# Side-chain changes in an antibody Fv against a DinI family protein

The target was a small protein of the DinI family. The site on it spanned helices, strands and loops, and combined hydrophobic side chains with polar and acidic ones.

Target sequence: MRVEIMIDKEQKISQATLEALETELYRNLTPLYPKTAIRIRKGSANGIELTGLKLDEDKQRVMEIMQQVWEDDSWLH

Starting Fv: VH: QVQLVQSGAEVKKPGASVKVSCKAFGYTFTNYYIHWVRQAPGQGLEWVGWINPESGGTKYAQKFQGRVTMTRDTSISTAYMELSRLRSDDTAVYYCARGSRLFPSIGLQVWGQGTMVTVSS VL: DIQMTQSPSSVSASVGDRVTIACRASQDIGNQVNWYQQRPGKAPQLLIYAASILQSGVPSRFSGSGSGTDFTLTINSLQPEDFATYYCQQSLFSTPTFGGGTKLEIK

Here is the predicted structure of the unmutated complex.
């Protein structure tokens, strides 16, 4: 599975925060999807793309996990 | 429980200013953006702007640029929206809403109860 | 400046019906659309994000589809509590814009 995330640079998110997000996403996704690859970039627009998942139920599950990660502030400072 | 609680209804005359407050509960205030969205009676939703409570950085819809100021007080977990030079078409319910600091693409998950602002002569 | 156009502006339907609401973006926004439900006198509530992903706690009778410029919200087996106004919202840029809304009236 591959996760590609583009964050609009106008959000002014620090690189350290993006690295922390990447680490937390790996921690939460690899127990279910061991060959997960994650790429987070700043750009001119927002985007989330999942590839390498064939079932809609798997796509929904992965998005729910990612939502829990970025709504959980325990890994943020 | 995560919630946003807004200040009470306001009645203003044209040319005045209004300042609406939005107090956050149940989460770390500085970790999430606060958006302001308004809705005129019988009309749709209109985005006004957002504030990053950590930095105080803001972005406003072009329509409101020069009339709106968004601020926050991190010591009391409260965001503010001030709209100046009010006119009758500013009459609306003003909502604050919490968005992800990382992804506006996952939408606005937590909304305040709304603050009615009425501008009449 | 991304414009979001919803159609129809209102629809009347019966309990048990299937209802489809459309949203069109003025440019390609990929899957960057969210859907909200607003019941009378209440704040909006997020239903769907990323075009097709249900927010936690949203009944499975709701679904979203589309990509690019054309998006739909579908309600299967309409329930009385689904009487509300529905809004799409683009999330491609940090300056979100909302559609004009679709009012769902239950006969």
């Amino acid at each position: 599975m591959r996760v590609e995330i583009m964050i609009d640079k106008e959000q002014k998110i620090s690189q350290a925060t993006l690295e922390a997000l990447e680490t937390e996403l790996y921690r939460n996704l690899t127990p279910l999807y061991p060959k997960t690859a994650i790429r987070i970039r700043k750009g001119s627009a927002n985007g989330i793309e999942l590839t390498g998942l064939k079932l809609d139920e798997d796509k929904q599950r992965v998005m729910e996990i990612m939502q829990q990660v970025w709504e959980d502030d325990s890994w943020l400072h | 429980q995560v919630q946003l609680v807004q200040s009470g209804a306001e009645v203003k005359k044209p040319g005045a200013s209004v300042k609406v407050s939005c107090k956050a509960f149940g989460y770390t205030f500085t970790n999430y953006y606060i958006h302001w969205v308004r809705q005129a009676p019988g009309q749709g939703l209109e985005w006004v702007g957002w504030i990053n409570p950590e930095s105080g950085g803001t972005k406003y819809a072009q329509k409101f640029q020069g009339r709106v100021t968004m601020t926050r007080d991190t010591s009391i977990s409260t965001a503010y929206m001030e709209l100046s030079r009010l006119r009758s078409d500013d009459t609306a319910v003003y909502y604050c809403a919490r968005g992800s600091r990382l992804f506006p693409s996952i939408g606005l998950q937590v909304w305040g109860q709304g603050t009615m602002v009425t501008v009449s002569s | 400046d991304i414009q979001m156009t919803q159609s129809p502006s209102s629809v009347s339907a019966s309990v048990g019906d299937r209802v489809t609401i459309a949203c069109r973006a003025s440019q390609d926004i990929g899957n960057q659309v969210n859907w909200y439900q607003q019941r009378p006198g209440k704040a909006p509530q997020l239903l769907i994000y990323a075009a097709s992903i249900l927010q936690s706690g949203v009944p499975s009778r709701f679904s979203g589809s589309g990509s690019g410029t054309d998006f739909t919200l579908t309600i299967n087996s309409l329930q009385p509590e689904d009487f509300a106004t529905y809004y799409c919202q683009q999330s491609l840029f940090s300056t979100p814009t909302f559609g004009g809304g679709t009012k769902l009236e239950i006969k």

All structures and binding outcomes were computational predictions, not measurements. Numbering is sequential along each chain; binder residues are marked VH or VL, and unmarked residues belong to the target. Each mutant was made from, and compared with, the best design so far, called the baseline.

## 1. VH Y27→L and VL Y49→F

Engineered into the starting design, VH Y27→L and VL Y49→F preserved predicted binding. In the framework, VL F49 still lay against M63 and Q67 but lacked the hydroxyl that had hydrogen-bonded to both. The CDR-H1 change removed only a marginal contact with D73. Those bonds appeared dispensable here, and the baseline was unchanged.

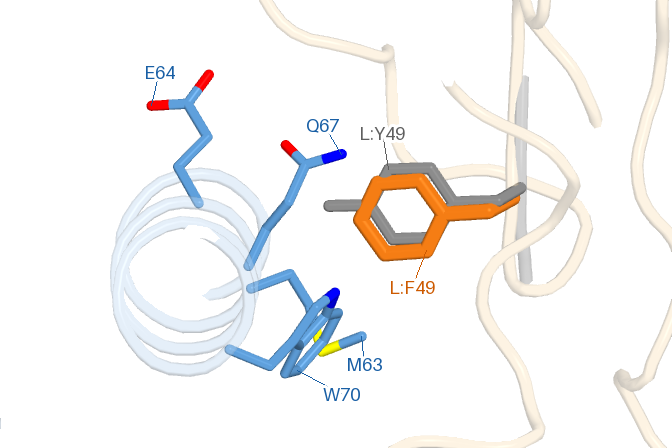
VL Y49→F is shown with M63, E64, Q67 and W70, with the old side chain gray, the new one orange and target residues blue. In every panel, a dashed line is a polar contact in that particular model; the text goes by what most predictions agree on, which may be fewer bonds.

## 2. VH T28→V and VH S105→D

Binding was evaluated for VH T28→V with VH S105→D, which together were predicted to hurt it. VH T28 in CDR-H1 had hydrogen-bonded to D73, and VH S105 in CDR-H3 had grazed N46 and I48. The mutant could not be placed reliably on the target, so contacts offered no explanation. Neither change was kept.

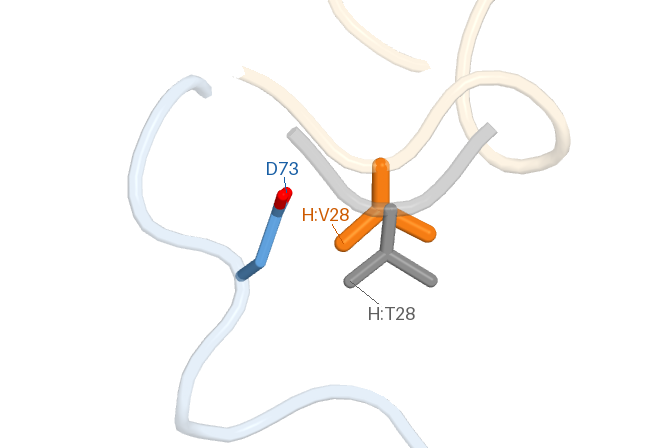
VH T28→V is shown with D73.

## 3. VL S94→Y

Relative to the baseline, VL S94→Y was predicted to bind worse. The CDR-L3 serine had hydrogen-bonded to D8 through both backbone and side chain, whereas tyrosine rested against Q11. The ring was probably too bulky to preserve that polar arrangement, and serine was retained.

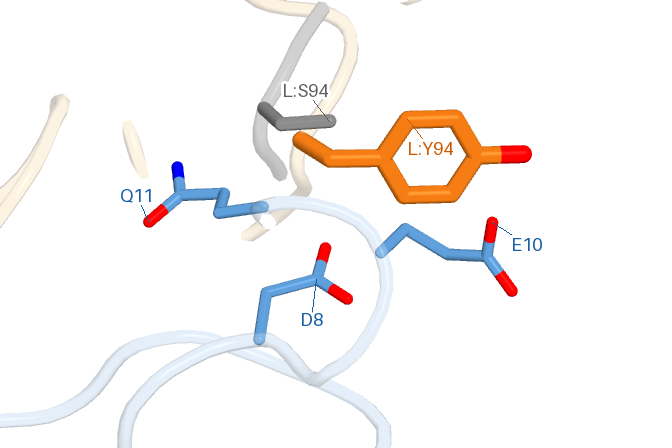
VL S94→Y is shown with D8, E10 and Q11.

## 4. VH N31→R and VH Y33→F

The mutant with VH N31→R and VH Y33→F, both in CDR-H1, was expected to bind about as well as the baseline. Arginine added hydrogen bonds to the backbones of D73 and L76. Phenylalanine lost the tyrosine's bond to the Q11 backbone, and VH Q109 lost its bond to E71. Gains and losses may have cancelled, and the baseline stood.

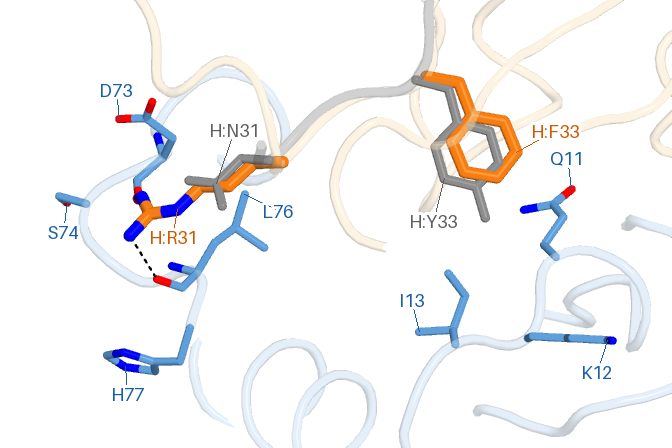
VH N31→R and VH Y33→F are shown with Q11, K12, D73 and L76.

## 5. VH N31→R and VL Q32→M

When VH N31→R and VL Q32→M were introduced, the modelled complex was tighter. Arginine kept the packing against D73 and L76 and added a salt bridge and a hydrogen bond to D73. In CDR-L1, methionine extended the contact from N46 to G47 and I48. Charge pairing and nonpolar packing could each have contributed, and both changes entered the baseline.

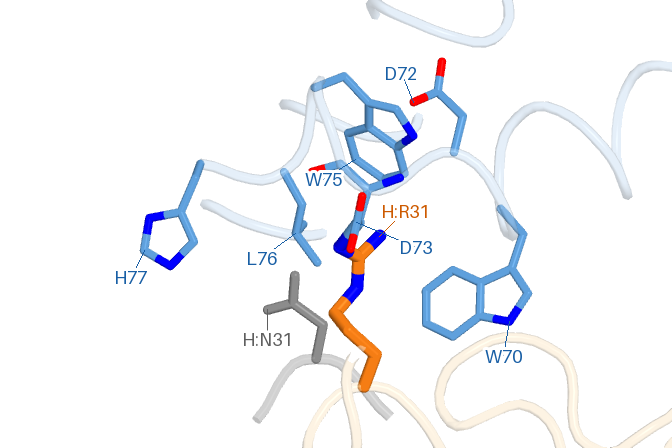
VH N31→R is shown with D72, D73, L76 and H77.

## 6. VH L102→M and VL L92→S

Built into the new baseline, VH L102→M and VL L92→S loosened predicted binding. The CDR-H3 methionine left I13 for T17, W70, W75 and L76. The CDR-L3 serine kept the backbone bond to N46 but no longer covered A45. That loss may have outweighed the methionine's wider reach, although the two were not tested apart. Both were dropped.

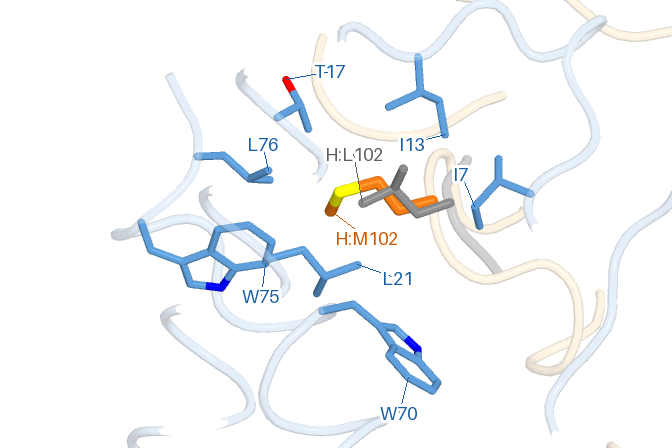
VH L102→M is shown with I13, T17, W70, W75 and L76.

## 7. VH L102→F

Binding was computed for VH L102→F, which neither helped nor hurt. Phenylalanine retained I13 and also reached T17, L21, W70, W75 and L76, while VH R101 gained contact with L76. The contacts did not explain why this broader packing brought no benefit. Leucine stayed in the baseline.

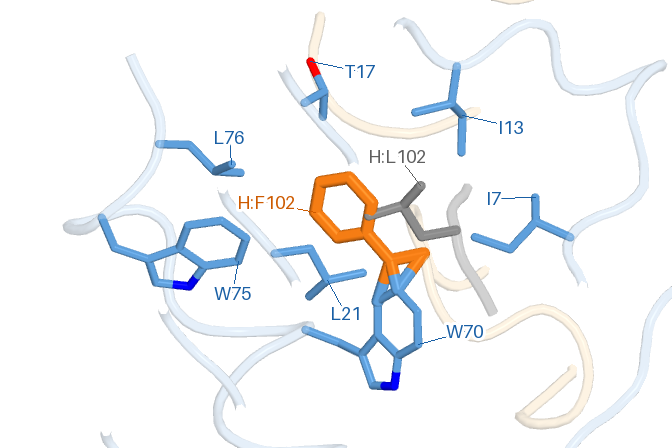
VH L102→F is shown with I13, T17, L21, W70, W75 and L76.

## 8. VH F103→M and VH S105→F

Compared with the baseline, VH F103→M with VH S105→F was predicted to bind better. Methionine kept I5 and W70 but gave up L21 and I48. VH F105 covered both N46 and I48, where serine had met only N46, and VL M32 lost contact with I48. CDR-H3 may have fitted the hydrophobic surface better with its bulk redistributed. Both changes were carried forward.

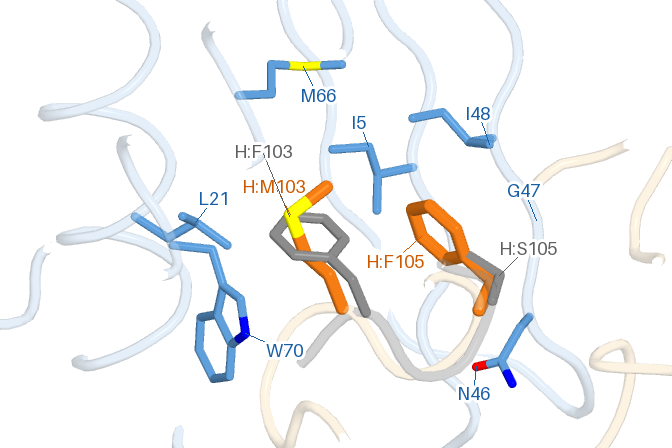
VH F103→M and VH S105→F are shown with I5, L21, N46, I48 and W70.

## 9. VH S100→L and VH M103→P

The mutant carrying VH S100→L and VH M103→P was expected to bind worse. In CDR-H3, leucine pressed against W70, which serine had only brushed, and proline lost the methionine's contact with I5. VH L102 moved from W70 to L18 and L21, and VH Y33 stopped packing against Q11. Either change could have unsettled the loop, and neither was kept.

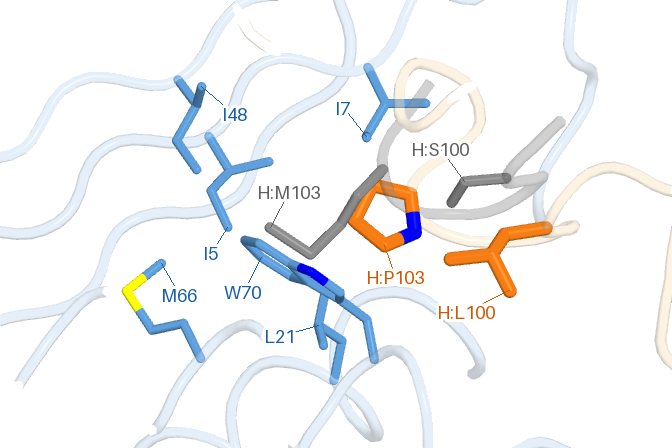
VH M103→P and VH S100→L are shown with I5, I7, L21 and W70.

## 10. VH M103→P and VH P104→L

With VH M103→P and VH P104→L introduced, the modelled complex was far weaker. VH P103 met I7 and N46 instead of I5 and W70. VH P104 had rested on I7, Q11 and N46, but leucine only skimmed the latter two. Because proline restricts the backbone, shifting it by one position plausibly reshaped CDR-H3. The baseline was retained.

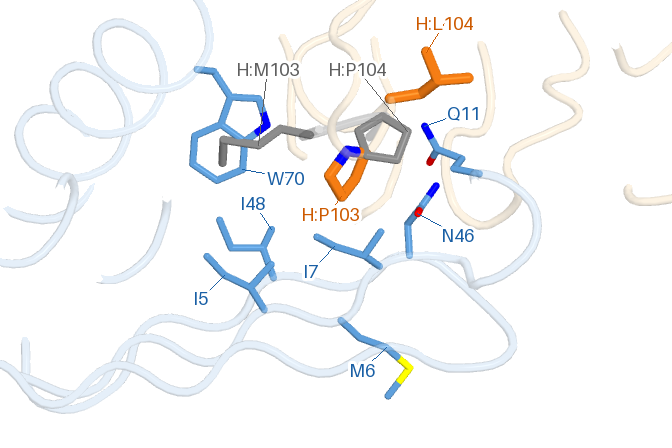
VH M103→P and VH P104→L are shown with I5, I7, Q11, N46 and W70.

## 11. VH Y32→N and VL Q55→R

Engineered into the baseline, VH Y32→N and VL Q55→R weakened predicted binding. The CDR-H1 asparagine lost the tyrosine's faint contacts with W70 and E71. In CDR-L2, arginine exchanged a hydrogen bond to Q67 for a glancing contact. Glutamine may have been the better match for that neutral amide, but its role was not isolated. Both changes were discarded.

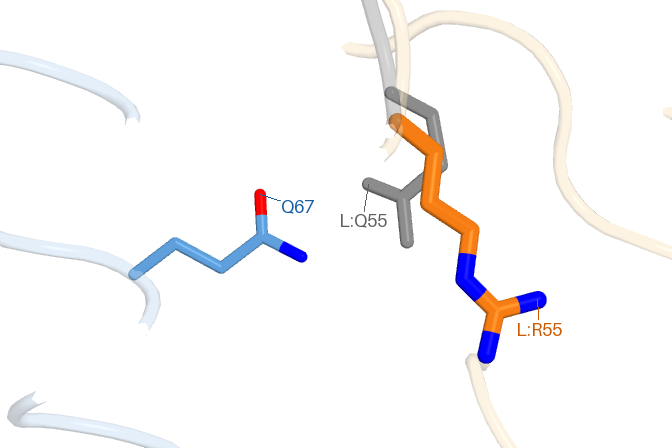
VL Q55→R is shown with Q67.

## 12. VH S100→L

Binding was evaluated for VH S100→L alone, which was predicted to hurt it. Leucine lay against W70 and E71, while VH L102 again lost W70, as in mutant 9. The larger side chain probably competed with its loop neighbor for the tryptophan, and the small serine was kept.

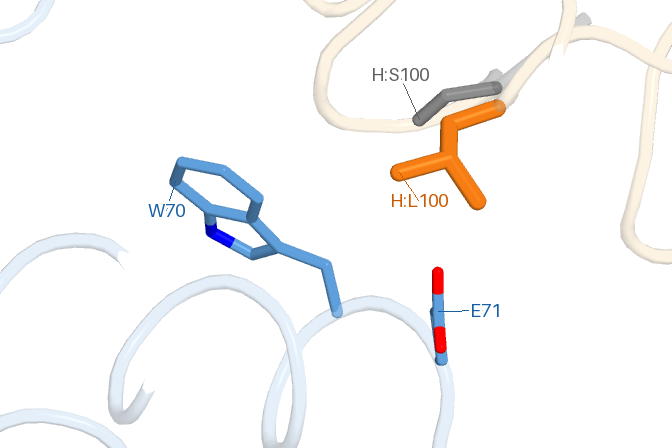
VH S100→L is shown with W70 and E71.

## 13. VL Y49→F and VL L92→I

Relative to the baseline, VL Y49→F with VL L92→I was expected to bind worse. Phenylalanine remained against Q67 but lost the hydrogen bond, whereas isoleucine preserved the contacts with A45 and N46. The hydroxyl was the visible loss, yet mutant 1 had tolerated its removal, so the altered background or the branching of isoleucine may have mattered. Neither change was adopted.

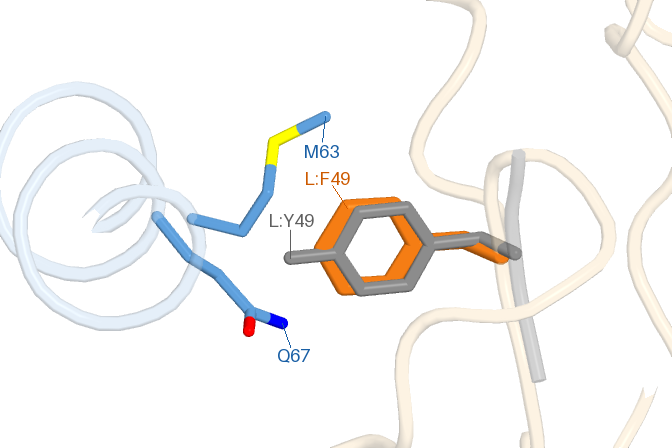
VL Y49→F is shown with M63 and Q67.

## 14. VH Y32→R and VH M103→Y

For the mutant with VH Y32→R and VH M103→Y, predicted binding was worse. Arginine formed salt bridges with E71 and D73, and VH R98 also paired with E71. Tyrosine, however, lay against Q11 instead of I5 and W70. The added charge pairs apparently did not make up for the lost hydrophobic packing, and the baseline stood.

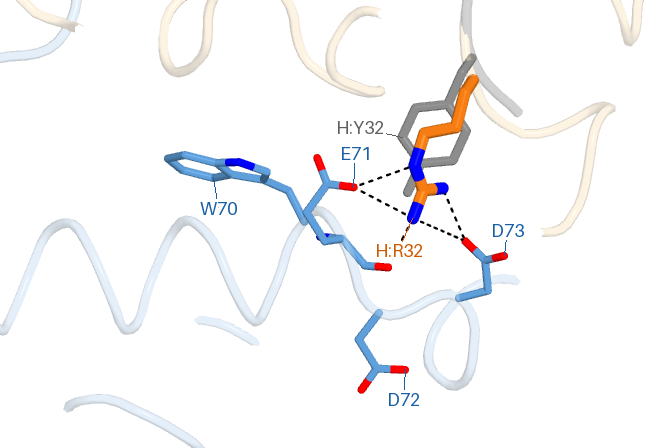
VH Y32→R is shown with W70, E71, D72 and D73.

## 15. VL I53→F

When VL I53→F was introduced, the computed strength of the complex was about the same. The CDR-L2 ring kept M63, left Q60 and reached M66, Q67 and W70, while VH M103 gained I7. The position seemed to accept either hydrophobic side chain without rewarding extra contact. Isoleucine was retained.

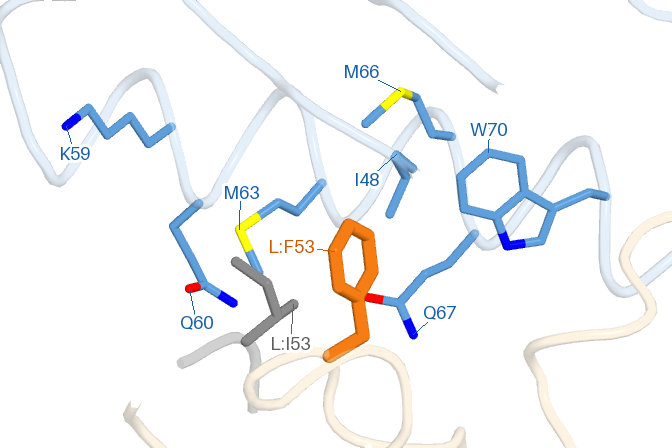
VL I53→F is shown with Q60, M63, M66, Q67 and W70.

## 16. VH M103→P

Placed in the baseline by itself, VH M103→P greatly loosened predicted binding. Proline kept W70 but lost I5, probably because it was too short and constrained the loop. This change was sufficient for a loss like that of mutant 10, although the contacts did not explain why mutant 9 suffered less. Methionine stayed.

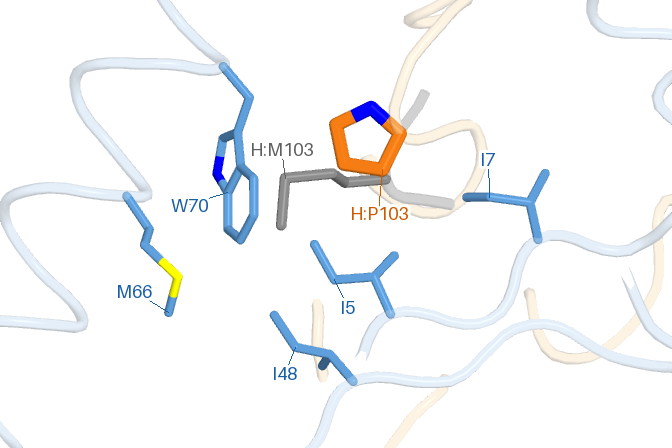
VH M103→P is shown with I5, I7, I48, M66 and W70.

## 17. VH R31→Y and VL F93→P

Binding was modelled for VH R31→Y with VL F93→P, which hurt it severely. Tyrosine still touched D73 and L76 but lost the hydrogen bonds to their backbones and the D73 salt bridge. The CDR-L3 proline gave up A45, and VH L102 lost W70. Either the missing charge or an altered CDR-L3 could have been responsible, and both changes were rejected.

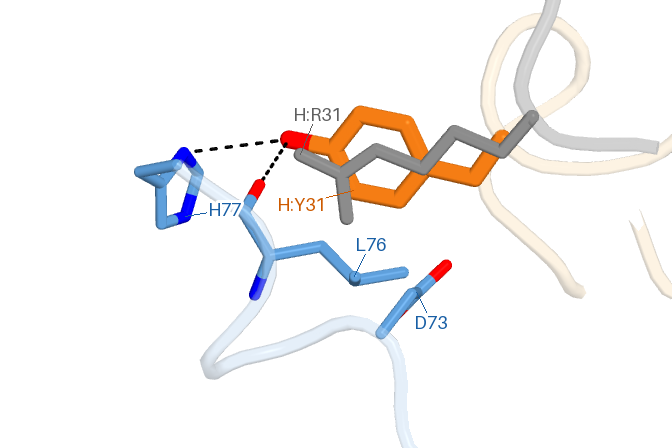
VH R31→Y is shown with D73, L76 and H77.

## 18. VH L102→F

Against the current baseline, VH L102→F was predicted to bind better. Leucine had contacted W70 and W75; phenylalanine kept both and added T17, L21, D73 and L76. VL S56 gained a hydrogen bond to E71, while VL Y49 lost its packing against Q67. The same change had been neutral in mutant 7, so its benefit appeared to depend on VH M103, VH F105 or both. It was carried forward.

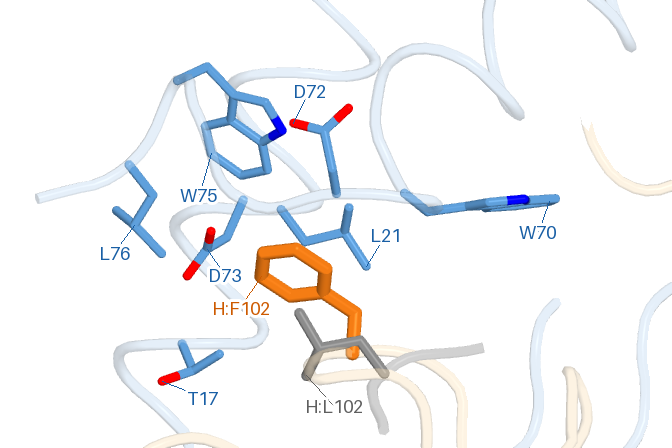
VH L102→F is shown with T17, L21, W70, D73, W75 and L76.

## The resulting design and the target's preferences

Mutant 18 was the best design overall and was predicted, with a confidently modelled interface, to bind far better than the starting Fv. It carried VH N31→R, VH L102→F, VH F103→M, VH S105→F and VL Q32→M.

Final Fv: VH: QVQLVQSGAEVKKPGASVKVSCKAFGYTFTRYYIHWVRQAPGQGLEWVGWINPESGGTKYAQKFQGRVTMTRDTSISTAYMELSRLRSDDTAVYYCARGSRFMPFIGLQVWGQGTMVTVSS VL: DIQMTQSPSSVSASVGDRVTIACRASQDIGNMVNWYQQRPGKAPQLLIYAASILQSGVPSRFSGSGSGTDFTLTINSLQPEDFATYYCQQSLFSTPTFGGGTKLEIK

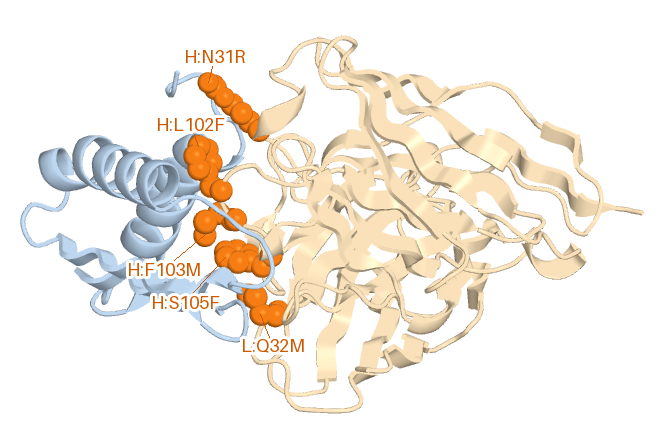
The whole final complex is shown with the target pale blue, the binder pale orange and side chains that differ from the start as orange spheres.

The predictions favored a hydrophobic CDR-H3 at the center of the interface. This comprised an aromatic VH F102 against L21, W70 and W75, a flexible VH M103 reaching I5 and W70, VH P104 against I7 and Q11, and an aromatic VH F105 over N46 and I48. The residues appeared to work as a set, and wider contact alone did not ensure a gain.

Around this center, the predictions favored arginine at VH 31, beside the loop from D73 to H77, together with methionine at VL 32, against N46 and G47. The arginine's salt bridge was not constant, since D73 paired with VH R101 in the final model. The preferred designs also kept nonpolar VL L92 and VL F93 over A45, a small VL S94 beside D8, and neutral hydrogen-bonding side chains at VL 49 and VL 55, although only VL 94 among these was tested alone.

The predictions argued most clearly against proline at VH 103, followed by bulky replacements for the serines at VH 100 and VL 94. Every mutant in which VH 103 lost contact with I5 was predicted to bind worse, even when new salt bridges formed elsewhere.